User: The target is a nitroreductase family deazaflavin-dependent oxidoreductase from a Thermoleophilaceae bacterium.

Target sequence: MEGPLPEVDPASFSSPFVQRMTKVAMSKPGTWFYMNVGARIDPFLMRVSRGRVDSGLGLMPVCVLTVKGAKSGIERRIQLVYFTDDGDPILMASSFGRPKHPAWYHNVKAASSVSLEAGGRSGRYRAVETEGAERERLYELAKQIYAGYGIYEQRASAVGRTVPVLRMK

Starting nanobody, numbered sequentially along the chain: QVQLQESGGGLVQAGGSLRLSCAASGSTFSIAIMGWYRQAPGKEREFVAAIRSNGITIYADSVKGRFTISRDNAKNTVYLQMNSLKPEDTAVYYCAVLRIDESVTYYWGQGTQVTVSS

All structures and binding outcomes here are computed predictions, not laboratory measurements.

Does I33→V in the binder improve binding to the target?

Expert: No, it is predicted to be roughly neutral, so the starting design remains the incumbent. In CDR1, I33 rests against target L59 and M60. The smaller valine keeps both and reaches target L57 as the pose shifts. Binder W108 gains target V53 while binder I100 loses M60, so the hydrophobic gains and losses may balance.

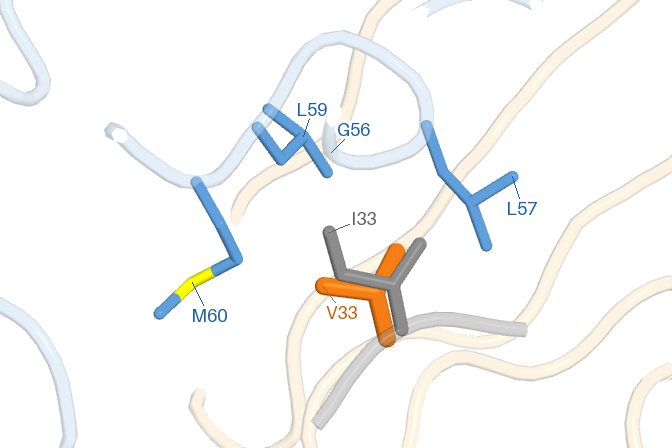
I33→V beside target L57, L59 and M60, with the old side chain gray, the new one orange and target residues blue. Each close-up shows one of several predicted models, with close polar atoms joined by dashes; the text counts only contacts that most of the models share.

User: Could S30→V + S103→L weaken the interaction?

Expert: Yes, it is predicted to weaken it greatly. S30 in CDR1 lies against target F96 and Y152, its backbone hydrogen bonding to Y146, while S103 in CDR3 only grazes target I78, Q79 and L80. Both replacements are bulkier and nonpolar, but the variant has no reliable pose to show which is at fault.

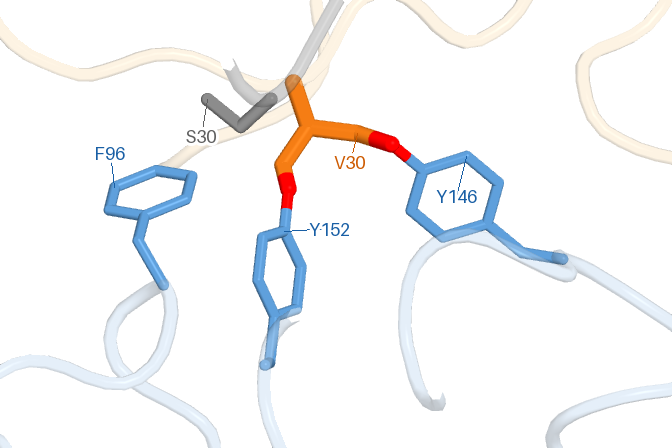
The site of S30→V, with target F96, Y146 and Y152.

User: Can the S53→G + Y59→K + Y106→F variant out-bind the incumbent?

Expert: No, it falls far short in the prediction and cannot be placed with confidence. In CDR2, S53 only brushes target Y146, and Y59 has no consistent partner. Y106 in CDR3 hydrogen bonds to target Q79 and the G56 backbone. Losing its hydroxyl is a plausible cause, though the three changes are not separated here.

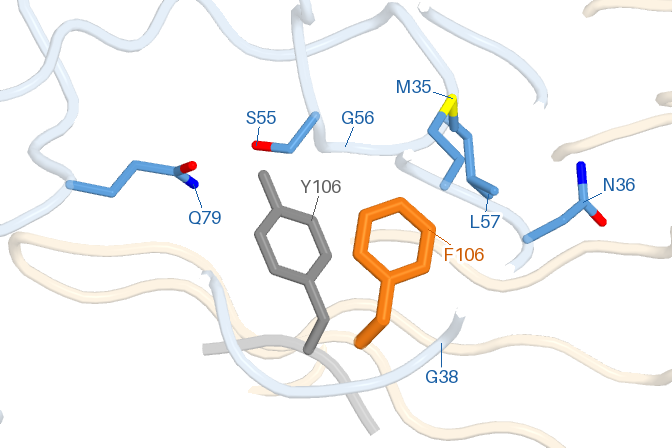
The site of Y106→F, with target S55, G56 and Q79.

User: Evaluate the effect of I100→L on affinity for the target.

Expert: Predicted affinity decreases. I100 in CDR3 sits among target M60, V81, Y146 and Y149. Leucine retains the backbone hydrogen bond to target Y152 but loses M60 and Y149, and binder V104 loses target V62. The two side chains are the same size, so the position of the branch probably matters.

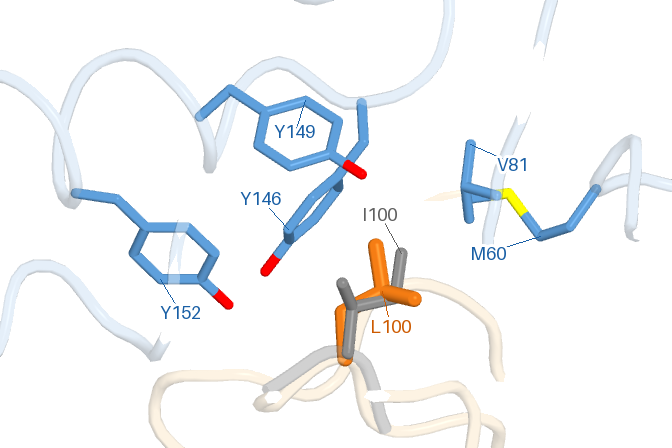
I100→L among target M60, V81, Y146, Y149 and Y152.

User: Would the R52→W + I100→W + T105→Y variant outcompete the incumbent?

Expert: No, it is expected to lose heavily, and no dependable pose emerges. R52 in CDR2 and T105 in CDR3 originally just skim the target, whereas I100 has close hydrophobic neighbors. Tryptophan may overcrowd that site, but any of the new aromatic rings could contribute.

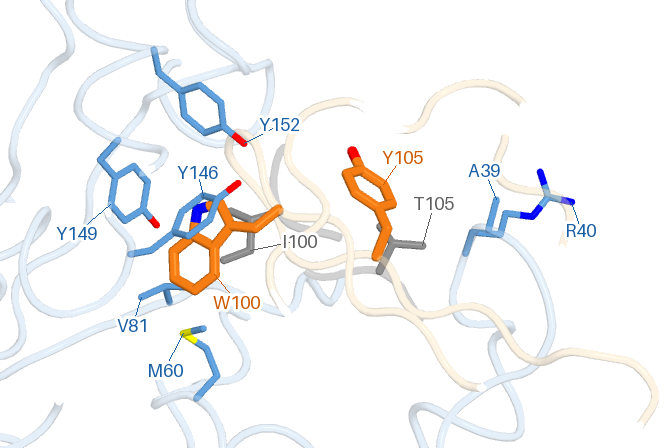
I100→W + T105→Y laid onto the incumbent's pose, near target A39, R40, M60, V81 and Y146.

User: Say what F29→D + I56→L + I58→T does to the interaction.

Expert: Nothing notable; the modelled interaction holds, and the incumbent stays. In CDR1, aspartate keeps F29's contact with target F96, gives up I151 and Y152, and forms a salt bridge with R155. In CDR2, position 56 eases away from target Q19, and position 58 trades target L59 for T22 and K23. Binder Y106 loses its hydrogen bond to target Q79 in the shifted pose. The new charge pair may offset these losses.

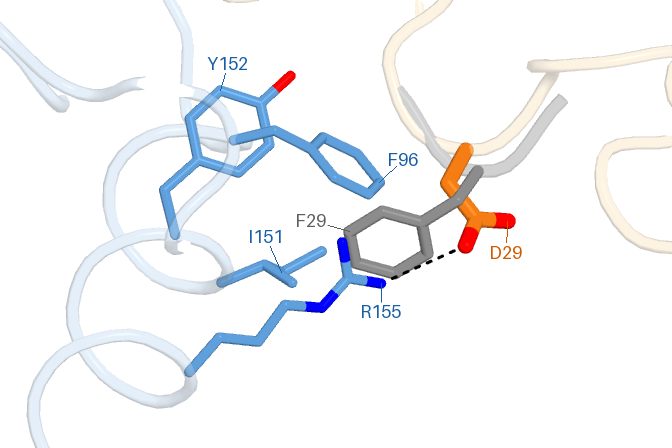
F29→D beside target F96, I151, Y152 and R155.

User: Does R52→N improve binding?

Expert: No, it makes predicted binding much worse, leaving no trustworthy pose. Binder R52 has only glancing contact with target F13, L59 and I145, which does not explain so large a loss. Its length or positive charge may matter.

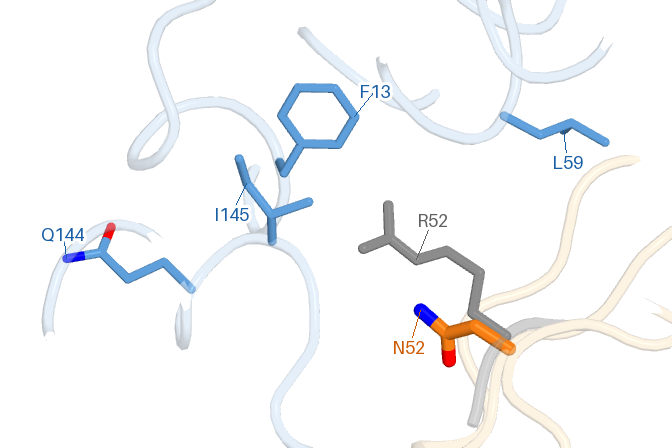
R52→N laid onto the incumbent's pose, near target F13, L59 and I145.

User: Could A32→I + Y107→Q weaken the interaction?

Expert: Yes, the prediction is that it does. A32 in CDR1 touches target Y146, and isoleucine also reaches M60. However, the pose moves, binder I100 loses target M60, and binder Y106 loses its hydrogen bond to target Q79. Position 107 in CDR3 has no lasting contact either way, so isoleucine's bulk is the likelier, though unproven, cause.

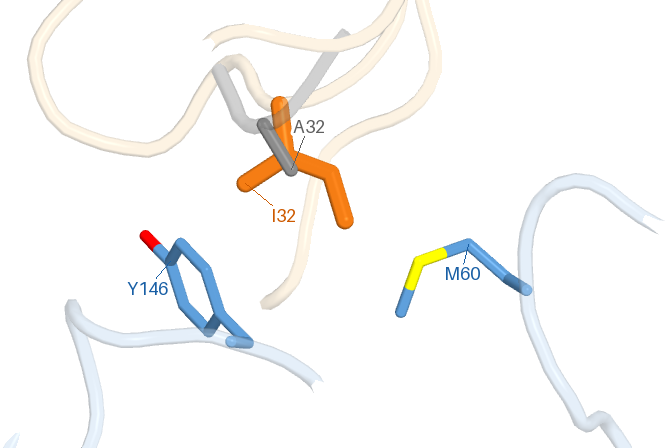
A32→I beside target M60 and Y146.

User: Can the Y107→V variant out-bind the incumbent?

Expert: No, it is predicted to tie and is not kept. Neither tyrosine nor valine at this CDR3 position steadily engages the target, which suggests the ring is dispensable.

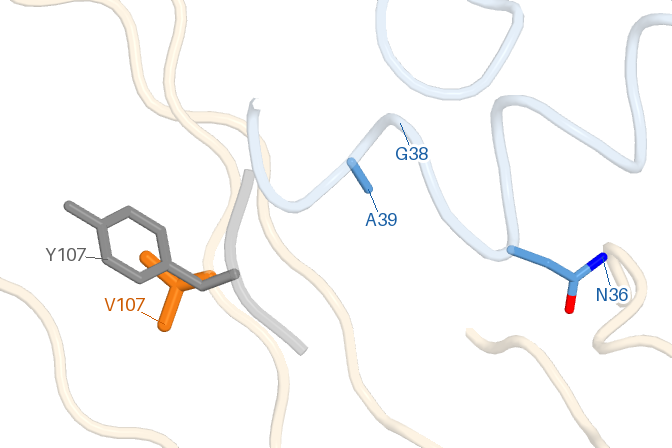
Y107→V, with target N36, G38 and A39.

User: Evaluate the effect of F29→Y + I33→L + D101→N on affinity.

Expert: Computed affinity drops sharply, and the variant has no convincing placement. The CDR1 changes alter side chains that meet the target around F96 and L59. In CDR3, D101 forms a salt bridge with target R98, which neutral asparagine cannot reproduce. That loss is a reasonable suspect, but it is not isolated.

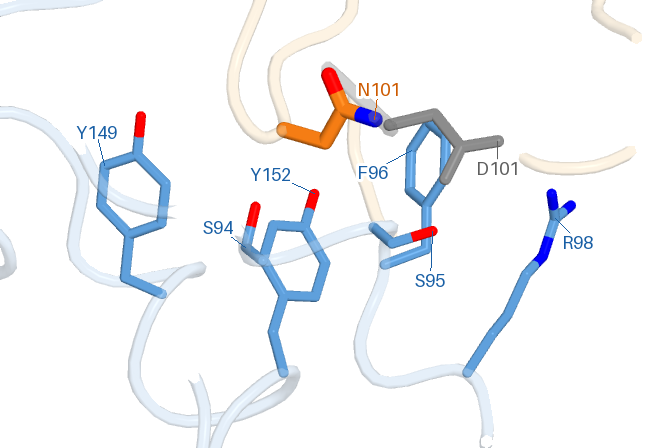
The site of D101→N, with target S95, F96 and R98.

User: Would the S53→D variant outcompete the incumbent?

Expert: Yes, it is predicted to, and it becomes the incumbent. Where serine in CDR2 only brushes target Y146, aspartate settles against it. The pose adjusts and binder I33 loses target M60, but the fuller contact with Y146 may outweigh that.

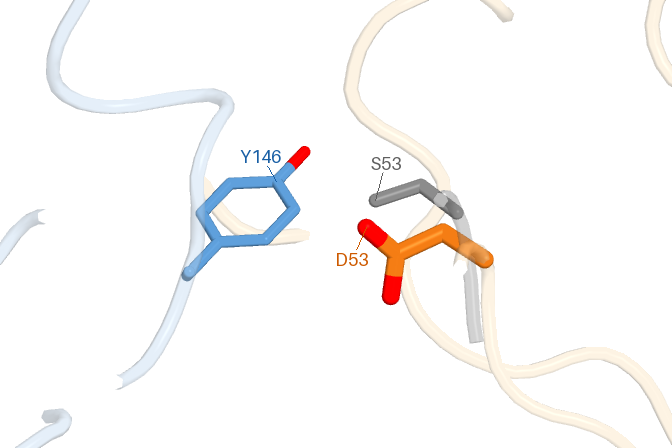
S53→D beside target Y146.

User: Say what L98→N + E102→Y + Y106→F does to the interaction.

Expert: It greatly loosens the modelled interaction. All three lie in CDR3. E102 contacts target S95 and P102, pairs with R98 and makes a backbone hydrogen bond to W104, whereas tyrosine merely grazes target I78 and Q79. Position 106 gives up hydrogen bonds to target S55 and Q79 and moves against W32 and F33. Binder N98 gains a hydrogen bond to Q79, apparently too little to replace the lost polar anchors.

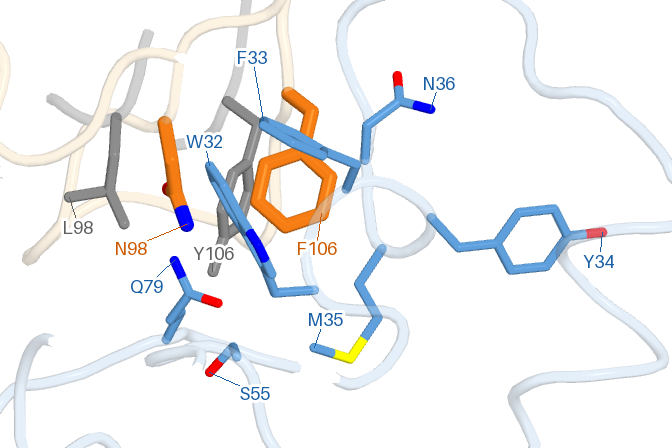
L98→N + Y106→F, with target W32, F33, S55 and Q79.

User: Does D53→F + I100→L improve binding?

Expert: No, predicted binding is far worse, and the pose is uncertain. The variant replaces the aspartate lying against target Y146 and the isoleucine fitted among target M60, V81, Y146 and Y149. I100→L is unfavorable alone in the starting design, so it probably contributes; phenylalanine's share is unknown.

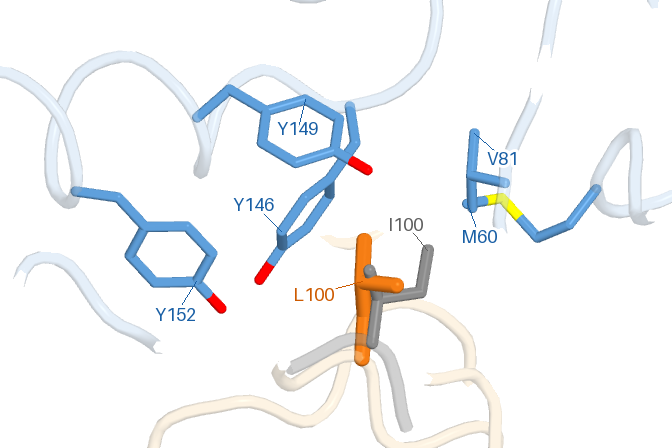
The site of I100→L, with target M60, V81, Y146 and Y149.

User: Could V104→P weaken the interaction?

Expert: Yes, it is expected to weaken it severely. V104 in CDR3 lies against target V62, Q79 and L80 and makes a backbone-to-backbone hydrogen bond with Q79. Proline has no amide hydrogen and restricts the backbone, and both that bond and the L80 contact disappear. Binder D101 finds new hydrogen bonds to target S94 and S95 in the shifted pose, but these seem not to make up for the broken pairing.

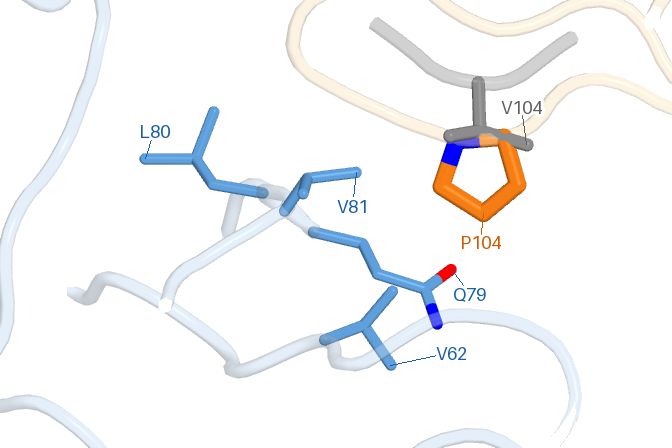
V104→P beside target V62, Q79 and L80.

User: Can the I33→A + N54→D + I58→N variant out-bind the incumbent?

Expert: Yes, it can according to the prediction, and all three changes carry forward. A33 only skims target L59, where isoleucine sits firmly. In CDR2, position 54 still grazes target F13, and position 58 keeps target L59 but loses K23. The pose shifts, bringing binder A50, R52 and L98 against target L59, F13 and L57, respectively, while binder S30 loses target Y152 and binder I100 loses target M60. A smaller residue 33 may let its neighbors settle closer, but no single change can be credited.

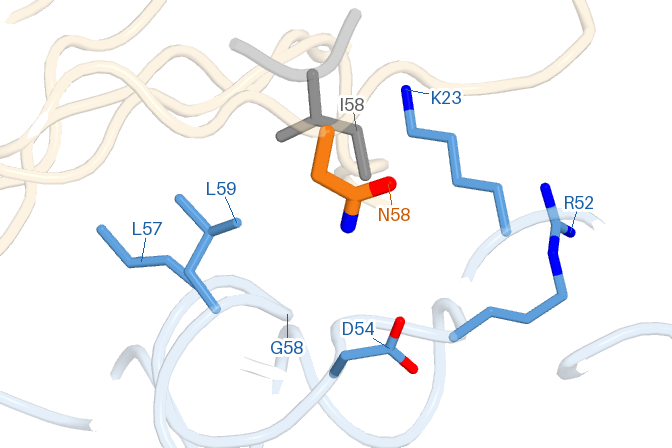
I58→N, with target K23, G58 and L59.

User: Evaluate the effect of A32→V + S103→N on affinity.

Expert: Predicted affinity increases, making this the incumbent. V32 keeps target Y146 and adds M60, while N103 firms up a marginal contact with target I78. In the adjusted pose, binder R52 leaves target F13 for Y146, binder D53 hydrogen bonds to Y146, and binder D54 meets target T22, although binder F29 loses target R155. Isoleucine at 32 also reaches M60 in a losing variant, so that contact alone is not enough. Valine's smaller size, the accompanying changes or the different background could account for the contrast.

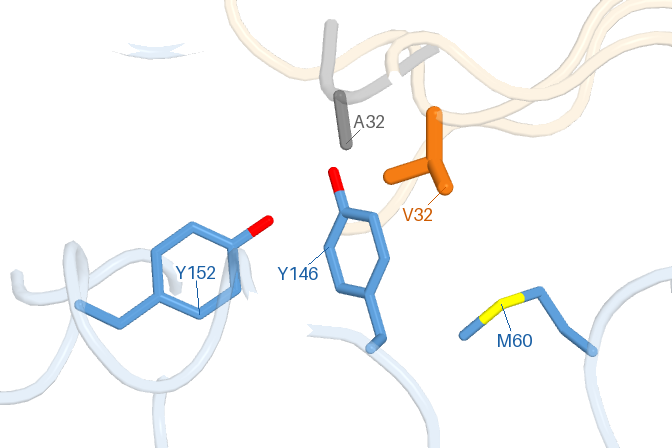
A32→V beside target M60, Y146 and Y152.

User: Would a variant with only Y106→F outcompete the incumbent?

Expert: No, it is predicted to lose by a wide margin. Binder Y106 hydrogen bonds to target Q79 and the backbones of target D54 and G56. Phenylalanine retains only contact with target L57, and as the pose shifts, binder Y37, R52 and N58 lose target V53, Y146 and M46, respectively. Only a hydroxyl is removed, so its hydrogen bonds probably help position the whole binder.

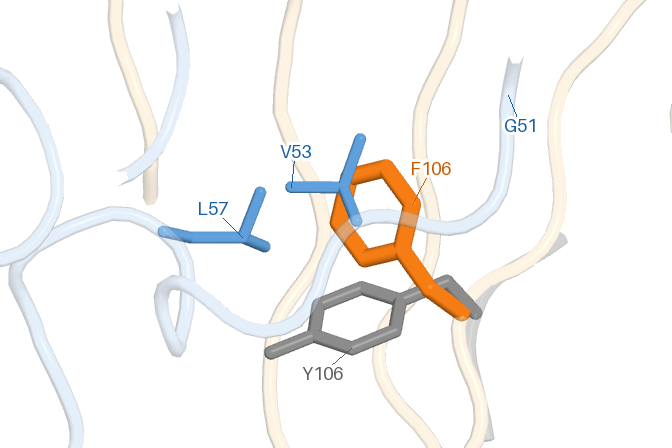
Y106→F with the incumbent laid onto the variant's pose, near target G51, V53 and L57.

User: Say what N58→L does to the interaction.

Expert: Nothing notable; the predicted interaction holds, and asparagine stays. N58 in CDR2 touches target M46 and L59 and hydrogen bonds to the target's G58 backbone. Leucine rests against G58 and L59 without that bond, while framework Y37 of the binder gains one to the target's D54 backbone. The position appears to accept polar or nonpolar side chains.

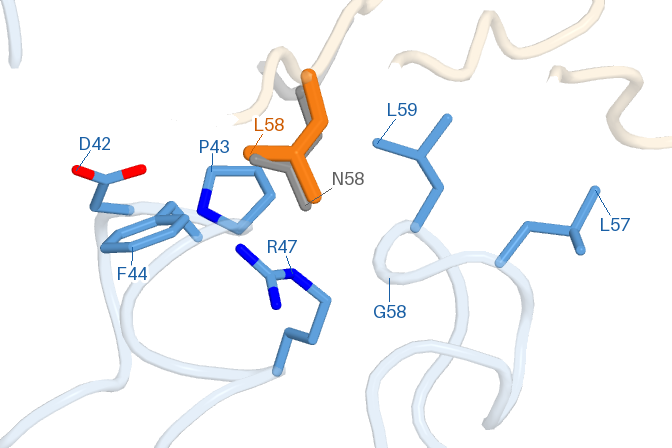
N58→L beside target L57, G58 and L59.

User: Which design is best overall?

Expert: The one carrying A32→V + I33→A + S53→D + N54→D + I58→N + S103→N. It is predicted to bind far better than the start, with a confidently modelled interface.

Its sequence is: QVQLQESGGGLVQAGGSLRLSCAASGSTFSIVAMGWYRQAPGKEREFVAAIRDDGITNYADSVKGRFTISRDNAKNTVYLQMNSLKPEDTAVYYCAVLRIDENVTYYWGQGTQVTVSS

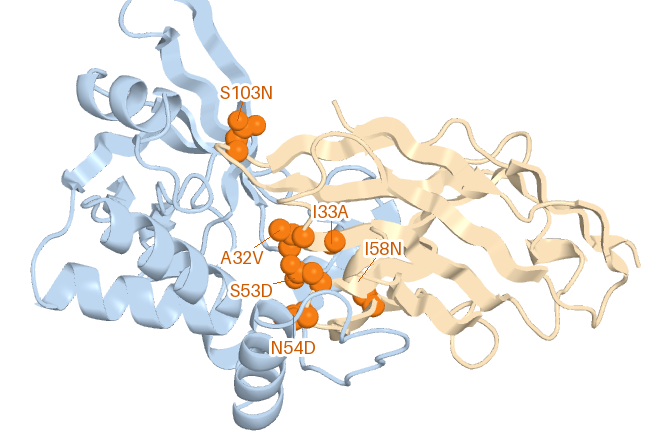
The final complex, with the target pale blue, the binder pale orange and side chains that differ from the start as orange spheres.

User: What does this target want from a binder?

Expert: The predictions favor precise polar anchors in CDR3. Position 106 needs tyrosine's hydroxyl for target D54, G56 and Q79, and position 104 needs a residue such as valine that can pair with the Q79 backbone. Acidic residues at 101 and 102, near target R98 and W104, also look worth keeping, though that evidence comes from combined changes.

Around target Y146 and the hydrophobic L57, L59 and M60, the predictions favor binder arginine at 52 and aspartate at 53. Compact side chains at 32 and 33 and asparagine at 103 also fit, with support only in combination. Binder positions 58 and 107 are tolerant.

The changes to avoid are phenylalanine at 106, proline at 104, asparagine at 52 and, at least in the earlier poses, leucine in place of isoleucine at 100. Adding several bulky side chains at once is also predicted to fare badly.